Side-chain preferences of a nanobody against a Ner winged helix-turn-helix domain

A helical surface that mixes aliphatic, polar and charged side chains poses a double problem for a binder, which must shield the nonpolar groups from water without leaving the polar ones short of partners. The site considered here was such a surface, on a Ner winged helix-turn-helix DNA-binding domain-containing protein from Acetobacteraceae, and the binder was a nanobody of 124 residues. Nothing was tested at the bench, and all structures and effects on binding were computed.

Target sequence: MSESSNPRQPSRKLTEHEAVIIINRIKGREFQNRIAADFDVNPGRISDIKMGRLYPHLPRPPHWTWPKKTD

Starting nanobody: EVQLLESGGGEVQPGGSLRLSCAASGFTVSTADMSWYRQAPGKQREWVSTIFSNGDTHYAESVKGRFTISRDNAKNTLYLQMSSLRAEDTAVYYCARFTTDRRGGGPYRLSHVWGQGTLVTVKP

Co-folded model of the target and the binder:
């Protein structure tokens, strides 16, 4: 359920291959807002890819998702 | 001129293995971002695997653990080793070199140079 809120904005679904490209660009230290602009998505979508909320099966550097320290 | 020539397709039984090759000319495979795609009859072309110029590899969820992308710099050739093949893997497989480019028209451009494809048939 989601959505495009008000105002109307294009809702664009990133493909699995686009997610792989995005992961590679973040590993190359590109700024996430520039990546978002290039893919024409909200920066929150780039964060979703980085953190594994979208396409969680894709490998990512472990330190992006700060392992939770357990006492 | 950039050219890609796939080979290695054929018929195989379920559970079988095949290695696809993609001979490249006009550029150096080890400095390029390259992918395999596949297209089953009546379906849209589907991403399968990518190797980036830095050597990082990635796979679609549907093939992870069964397919391995690799390259041989001395032969300037990209490979896809397929194992544990299933009927749903039947498709024409395409090698591609891709670049990303943003020029005036839309959100971004993923540009590909495609090979002609090689058919893999997994018999039922």
């Amino acid at each position: 359920m989601s959505e495009s809120s008000n105002p109307r904005q294009p809702s664009r679904k990133l493909t699995e291959h686009e997610a792989v490209i995005i992961i590679n660009r973040i590993k190359g230290r590109e700024f996430q807002n520039r990546i978002a602009a290039d893919f024409d998505v909200n920066p929150g979508r780039i964060s979703d890819i980085k953190m594994g909320r979208l396409y969680p099966h894709l490998p990512r550097p472990p330190h992006w998702t700060w392992p939770k320290k357990t006492d | 001129e950039v050219q890609l020539l796939e080979s290695g397709g054929g018929e195989v039984q379920p559970g079988g293995s095949l290695r696809l090759s993609c001979a490249a000319s006009g550029f150096t495979v080890s400095t390029a971002d390259m992918s395999w795609y596949r297209q089953a009859p009546g379906k849209q072309r589907e991403w399968v695997s990518t190797i980036f110029s830095n050597g990082d590899t990635h796979y679609a969820e549907s093939v992870k653990g069964r397919f391995t992308i690799s390259r041989d710099n001395a032969k300037n050739t990209l490979y896809l080793q397929m194992s544990s093949l299933r009927a749903e893997d039947t498709a024409v497989y395409y090698c591609a070199r891709f670049t990303t480019d943003r020029r005036g028209g839309g959100p971004y451009r993923l540009s590909h140079v495609w090979g002609q494809g090689t058919l893999v048939t997994v018999k039922p």

Residues were numbered sequentially along each chain, without an antibody numbering scheme. In the starting model, nanobody residues S35, Y37, W47 and T50 hydrogen-bonded to target H17, while side chains from the binding loops CDR2 and CDR3 lay over target V20 and I21. Each trial made one mutation in the working design, meaning the best design up to that point.

In trial 1, the nanobody was altered by F52H, and its predicted grip on the target loosened. F52, in CDR2, had rested against target V20, I21 and N24, whereas the histidine variant could not be placed with confidence. Histidine keeps a flat ring but is smaller and more polar, which probably made it a poorer cover for this largely aliphatic patch.

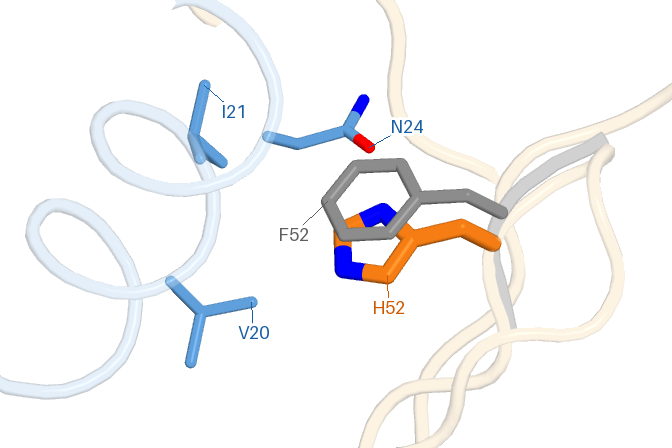
F52H near target V20, I21 and N24, with the old side chain in gray, the new one in orange and target residues in blue. These views use one predicted model apiece and draw its polar contacts as dashes; the discussion ignores those that don't recur across predictions.

Computationally, the binder carrying F52S in trial 2 bound far less favorably than the working design. No reliable bound arrangement emerged. Serine offers neither the reach nor the nonpolar surface with which phenylalanine met target V20, I21 and N24, so the heavier penalty plausibly reflected removing the ring altogether.

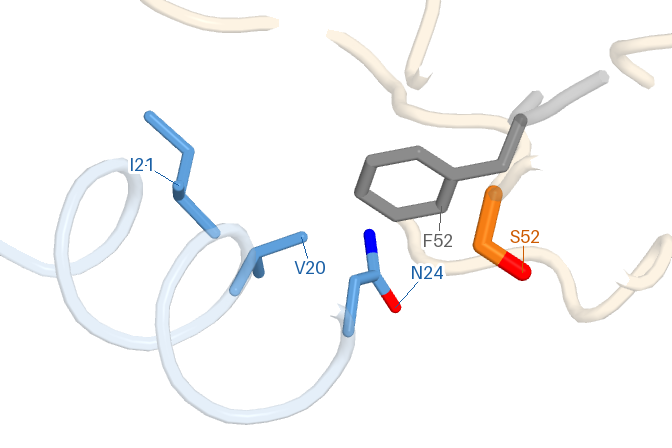
F52S near target V20, I21 and N24.

Trial 3 examined P107K, which was predicted to do little to binding. P107, in CDR3, had lain against target D40, while lysine only grazed target A37, D38 and D40. The new positive charge formed no salt bridge, suggesting that mere proximity to acidic residues was insufficient. Proline was retained.

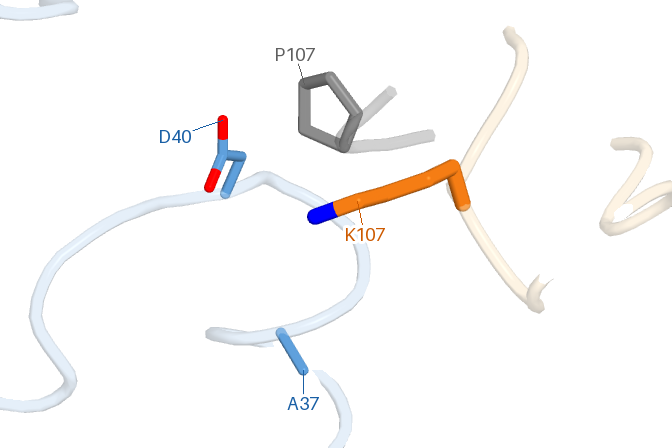
P107K near target A37 and D40, with the old binder laid onto the new pose.

The mutation in trial 4 was F98L, and it weakened the modelled hold on the target. F98, in CDR3, had contacted both target H17 and I21, and the leucine variant gave no dependable pose. Leucine is hydrophobic too, so the loss pointed to a need for the size or flat face of the ring.

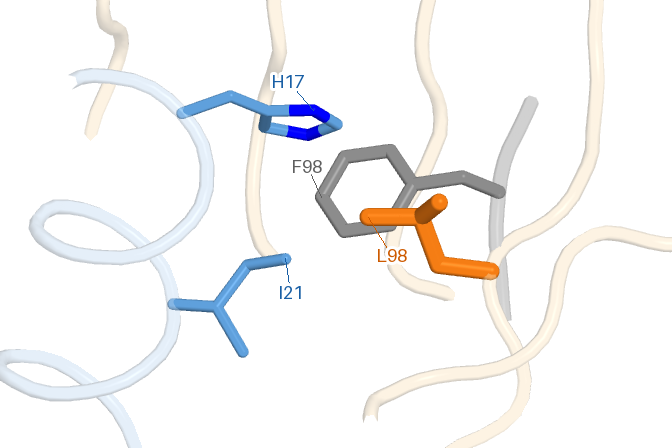
F98L beside target H17 and I21.

With F52I, in trial 5, computed binding compared unfavorably with that of the working design. The variant's placement was too uncertain to show what became of the contacts with target V20, I21 and N24. Taken with histidine and serine, isoleucine suggested that position 52 needed a ring and a nonpolar surface together.

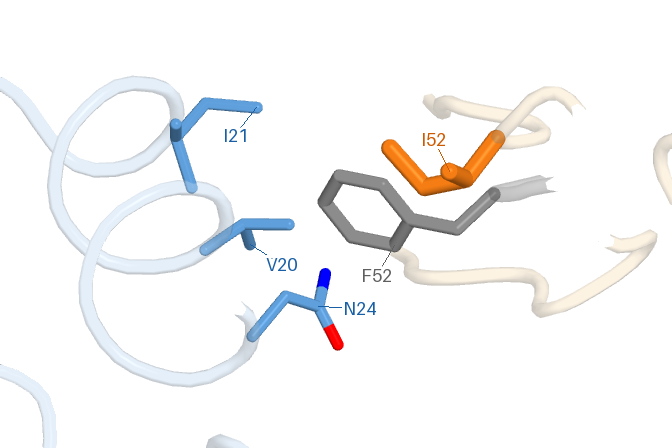
F52I near target V20, I21 and N24.

Trial 6 tested S35K, and the prediction was a large reduction in binding. S35, in CDR1, had been among the residues hydrogen-bonding to target H17. No trustworthy complex was obtained with lysine, but a long, charged chain probably could not fit where a small hydroxyl had met the closely surrounded histidine.

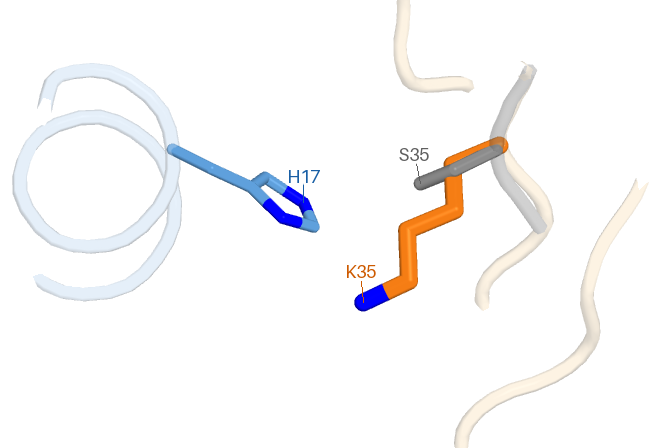
S35K beside target H17, with the variant laid onto the earlier design's pose.

In trial 7, the binder was altered by L110I, which tightened its predicted grip. Both isomers contacted target I21 from CDR3, and a backbone hydrogen bond between nanobody Y108 and target D38 was lost, so the contacts did not explain the gain. Branching nearer the backbone may have suited the local shape. L110I was carried forward.

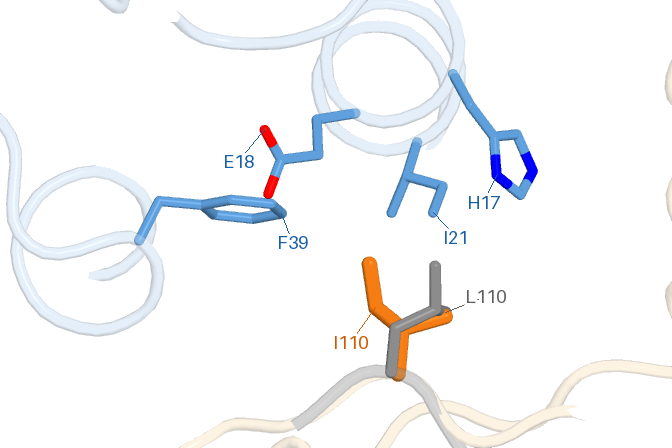
L110I among target H17, E18, I21 and F39.

By computation, the T100L variant of trial 8 bound less favorably than the working design. Threonine at this CDR3 position touched target I21, and so did leucine. The contacts left the decline unexplained, although it showed that more hydrophobic bulk beside target I21 was not automatically rewarded.

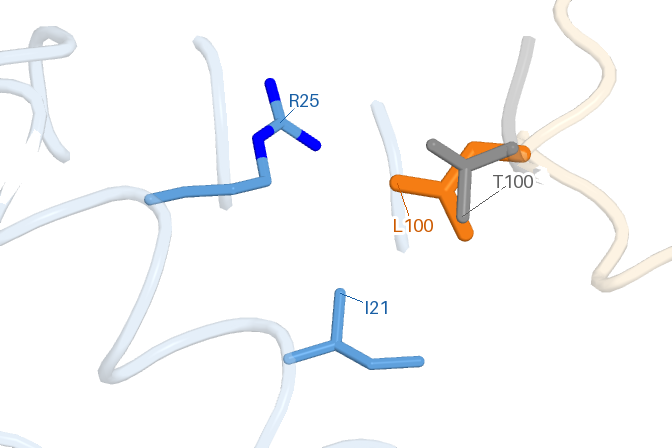
T100L near target I21 and R25.

Trial 9 considered H112F, which was predicted to enhance binding. H112, in CDR3, had scarcely reached target H17, whereas phenylalanine settled against it. The slightly larger, nonpolar ring presumably enclosed the target histidine more fully without needing a hydrogen-bond partner of its own. H112F joined L110I in the working design.

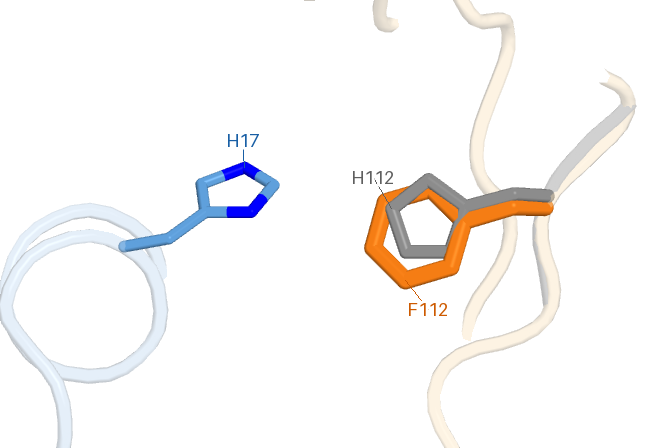
H112F beside target H17.

The nanobody received H58L in trial 10, and its modelled grip slackened greatly. Its H58, in CDR2, had lain against target V20 and P59, and with leucine the binding mode became uncertain. Flat rings often fit well against proline, and a branched aliphatic chain may have been unable to reproduce that fit.

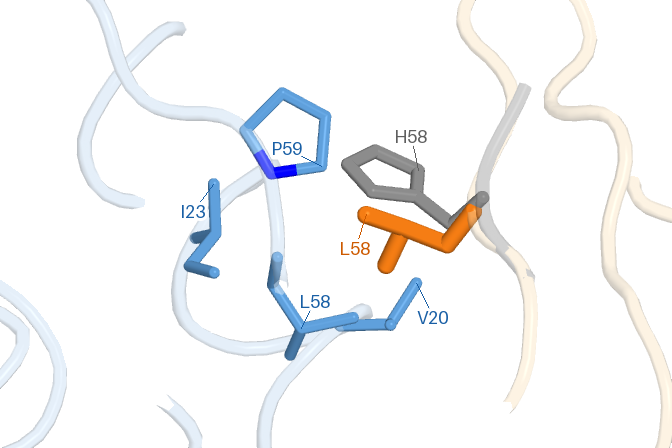
H58L near target V20, I23, L58 and P59, with the variant laid onto the earlier design's pose.

When S35K was made again in trial 11, predicted binding was far less favorable than that of the updated working design. The serine that hydrogen-bonded to target H17 was gone, and once more no convincing pose resulted. The intervening changes in CDR3 had apparently made lysine no easier to accommodate.

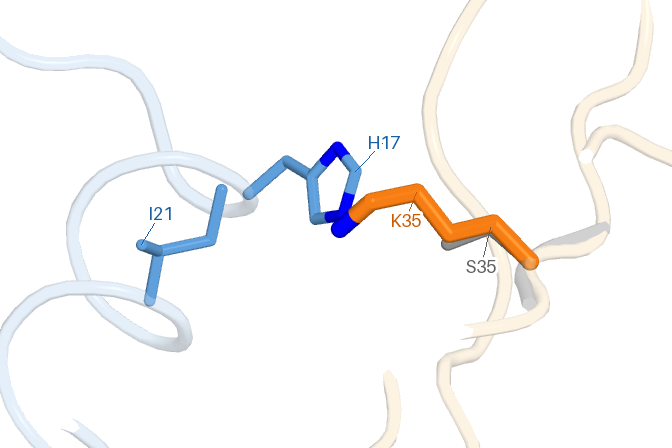
S35K near target H17 and I21, with the variant laid onto the earlier design's pose.

Trial 12 examined F98Q, and the prediction was reduced binding. Glutamine kept the contact with target I21 but not that with H17. Elsewhere, nanobody E61 and K64 lost their hydrogen bonds to target H57, and nanobody Y108 came away from target F39. Such scattered losses suggested that the F98 ring helped to set the binder's overall seating.

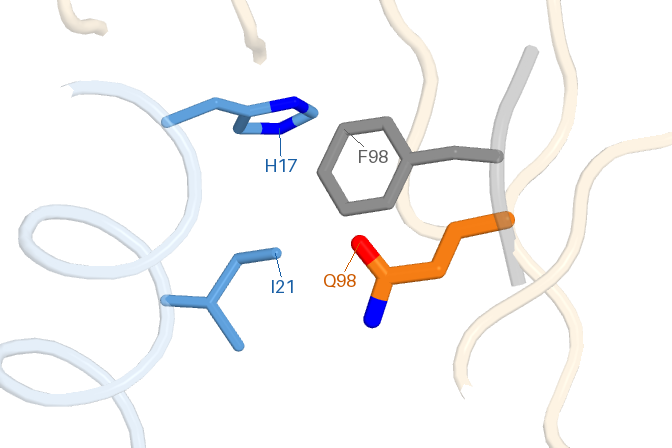
F98Q beside target H17 and I21.

In trial 13, F98L was repeated, now alongside I110 and F112, and the predicted hold loosened sharply. Like glutamine, leucine reached target I21 but not H17, and the backbone hydrogen bond between nanobody E61 and target H57 disappeared. That polar and nonpolar replacements both lost target H17 implicated the aromatic ring, though the contacts did not reveal why leucine cost more.

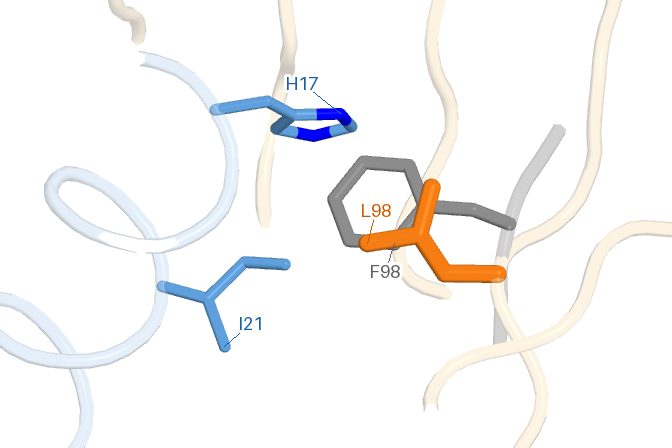
F98L shown with target H17 and I21.

Computationally, the binder carrying I110W in trial 14 bound much less favorably than the working design. Isoleucine had contacted target I21, whereas tryptophan spread across target H17, E18, I21 and F39. The wider contact did not itself account for the loss. The bulky indole may have crowded the site or screened the charge of target E18 from water.

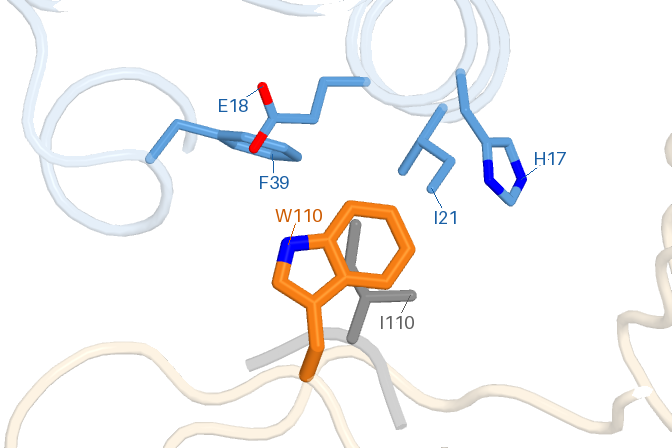
I110W among target H17, E18, I21 and F39.

Trial 15 tested H58F, which was predicted to strengthen binding. Phenylalanine preserved the histidine's contacts with target V20 and P59 and also reached target I23. In view of the leucine result, the benefit probably came from keeping a flat ring while making it larger and less polar. H58F was added to the working design.

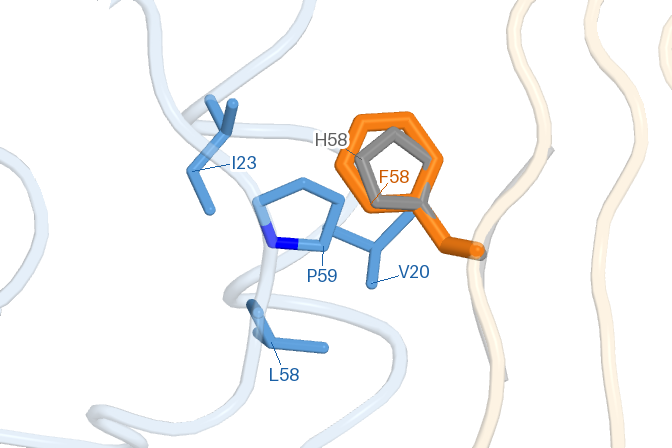
H58F near target V20, I23, L58 and P59.

The binder was altered by T50Y in trial 16, and its computed grip became much looser. T50, in CDR2, had hydrogen-bonded to target H17 and touched V20. Tyrosine did both and also pressed against target H17 and I21. However, nanobody S35 lost its hydrogen bond to that histidine, F98 lost its contact with it, and F52 parted from target I21. The large ring seemed to gain its contacts by displacing its neighbors.

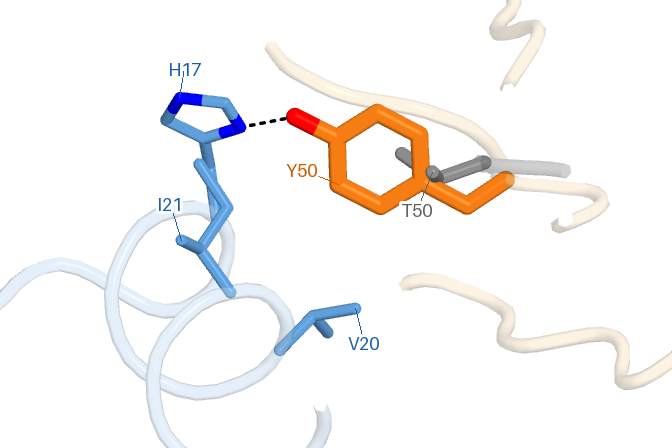
T50Y beside target H17 and V20.

In trial 17, the Y59F variant was predicted to bind comparably to the working design. Either ring at this CDR2 position only brushed target E16, H57 and L58, so the tyrosine hydroxyl appeared to contribute little to the interface. The mutation was not kept.

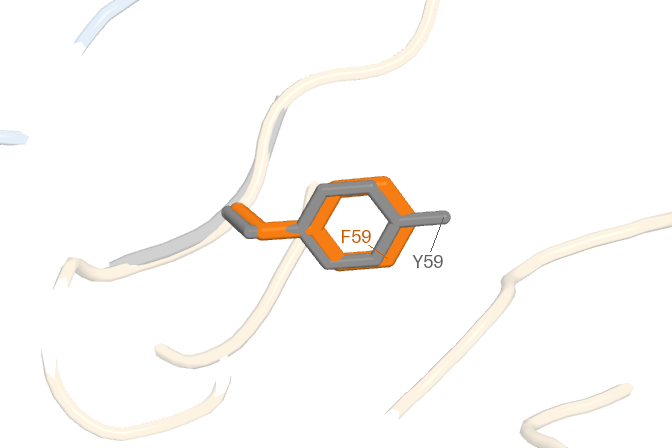
Y59F, with no target residue close enough to be drawn.

Trial 18 considered T50I, for which the prediction was a steep fall in binding. Isoleucine still touched target V20 but had no hydroxyl to bond with H17. The hydrogen bond from nanobody S35 to that histidine also vanished, as did the contact between nanobody T100 and target I21. Together with tyrosine, this implied that position 50 needed both a hydroxyl and a small size.

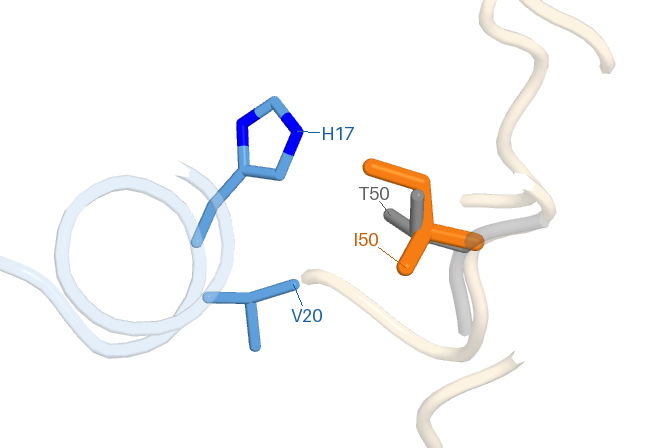
T50I beside target H17 and V20.

In trial 19, the nanobody was changed by F58V, which greatly weakened its predicted hold. Valine remained against target V20 and P59 but fell short of I23. Nanobody T50 also lost touch with target V20, and F52 and T100 with target I21. As with leucine, a branched aliphatic chain seemed a poor substitute for a ring, whose removal here appeared to unsettle nearby packing.

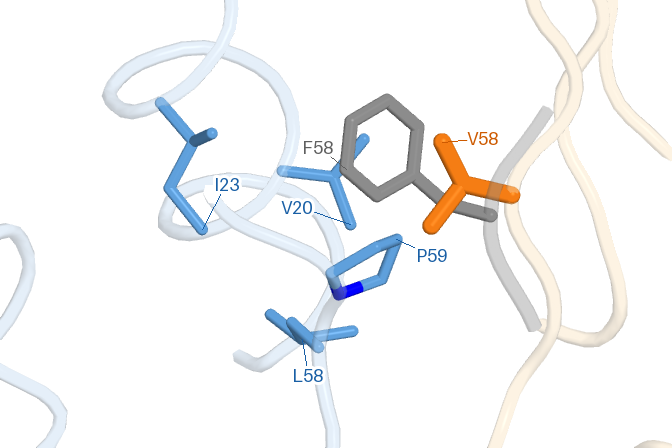
F58V near target V20, I23, L58 and P59.

The best design overall was that of trial 15, which combined H58F, L110I and H112F. It was predicted to bind far better than the starting nanobody, and its interface was modelled with confidence.

Final nanobody: EVQLLESGGGEVQPGGSLRLSCAASGFTVSTADMSWYRQAPGKQREWVSTIFSNGDTFYAESVKGRFTISRDNAKNTLYLQMSSLRAEDTAVYYCARFTTDRRGGGPYRISFVWGQGTLVTVKP

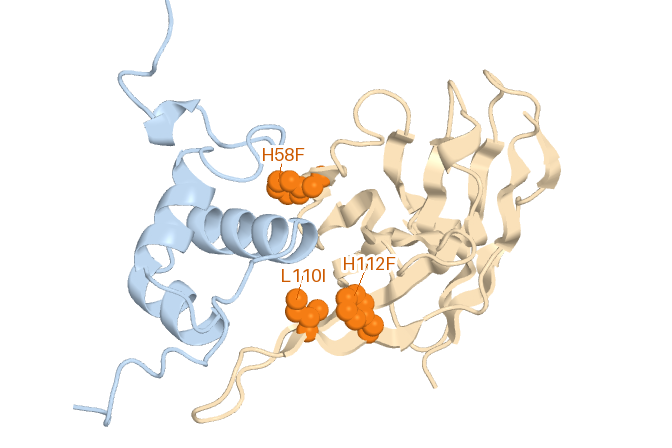
The whole final complex, with the target in pale blue, the binder in pale orange and the side chains that differ from the start as orange spheres.

Taken together, the predictions favored a binder that surrounded target H17 with hydroxyl groups and aromatic rings. In the final model, nanobody S35, Y37 and T50 supplied the hydrogen bonds, while Y37, W47, F98 and F112 enclosed the histidine. The adjoining nonpolar surface of target V20, I21, I23 and P59 was best served by phenylalanine at nanobody positions 52 and 58, with compact, beta-branched residues at 100 and 110. Around this core, nanobody D56 and R102 formed salt bridges with target K27 and D38, respectively, nanobody E61 and K64 hydrogen-bonded to target H57, and nanobody Y108 lay against target R25, D38 and F39. These outer nanobody residues, like Y37 and W47, were never varied, so their importance was inferred from the structure alone.

Among the residues tried, the predictions therefore favored small hydroxyl-bearing side chains at binder positions 35 and 50, phenylalanine at 52, 58, 98 and 112, threonine at 100 and isoleucine at 110, and they were indifferent to the changes made at 59 and 107. They argued against exchanging the rings at 52, 58 and 98 for aliphatic or polar side chains, placing a long charged residue at 35, removing the hydroxyl at 50, or adding bulk at 50, 100 or 110, even where the larger residue touched more of the target.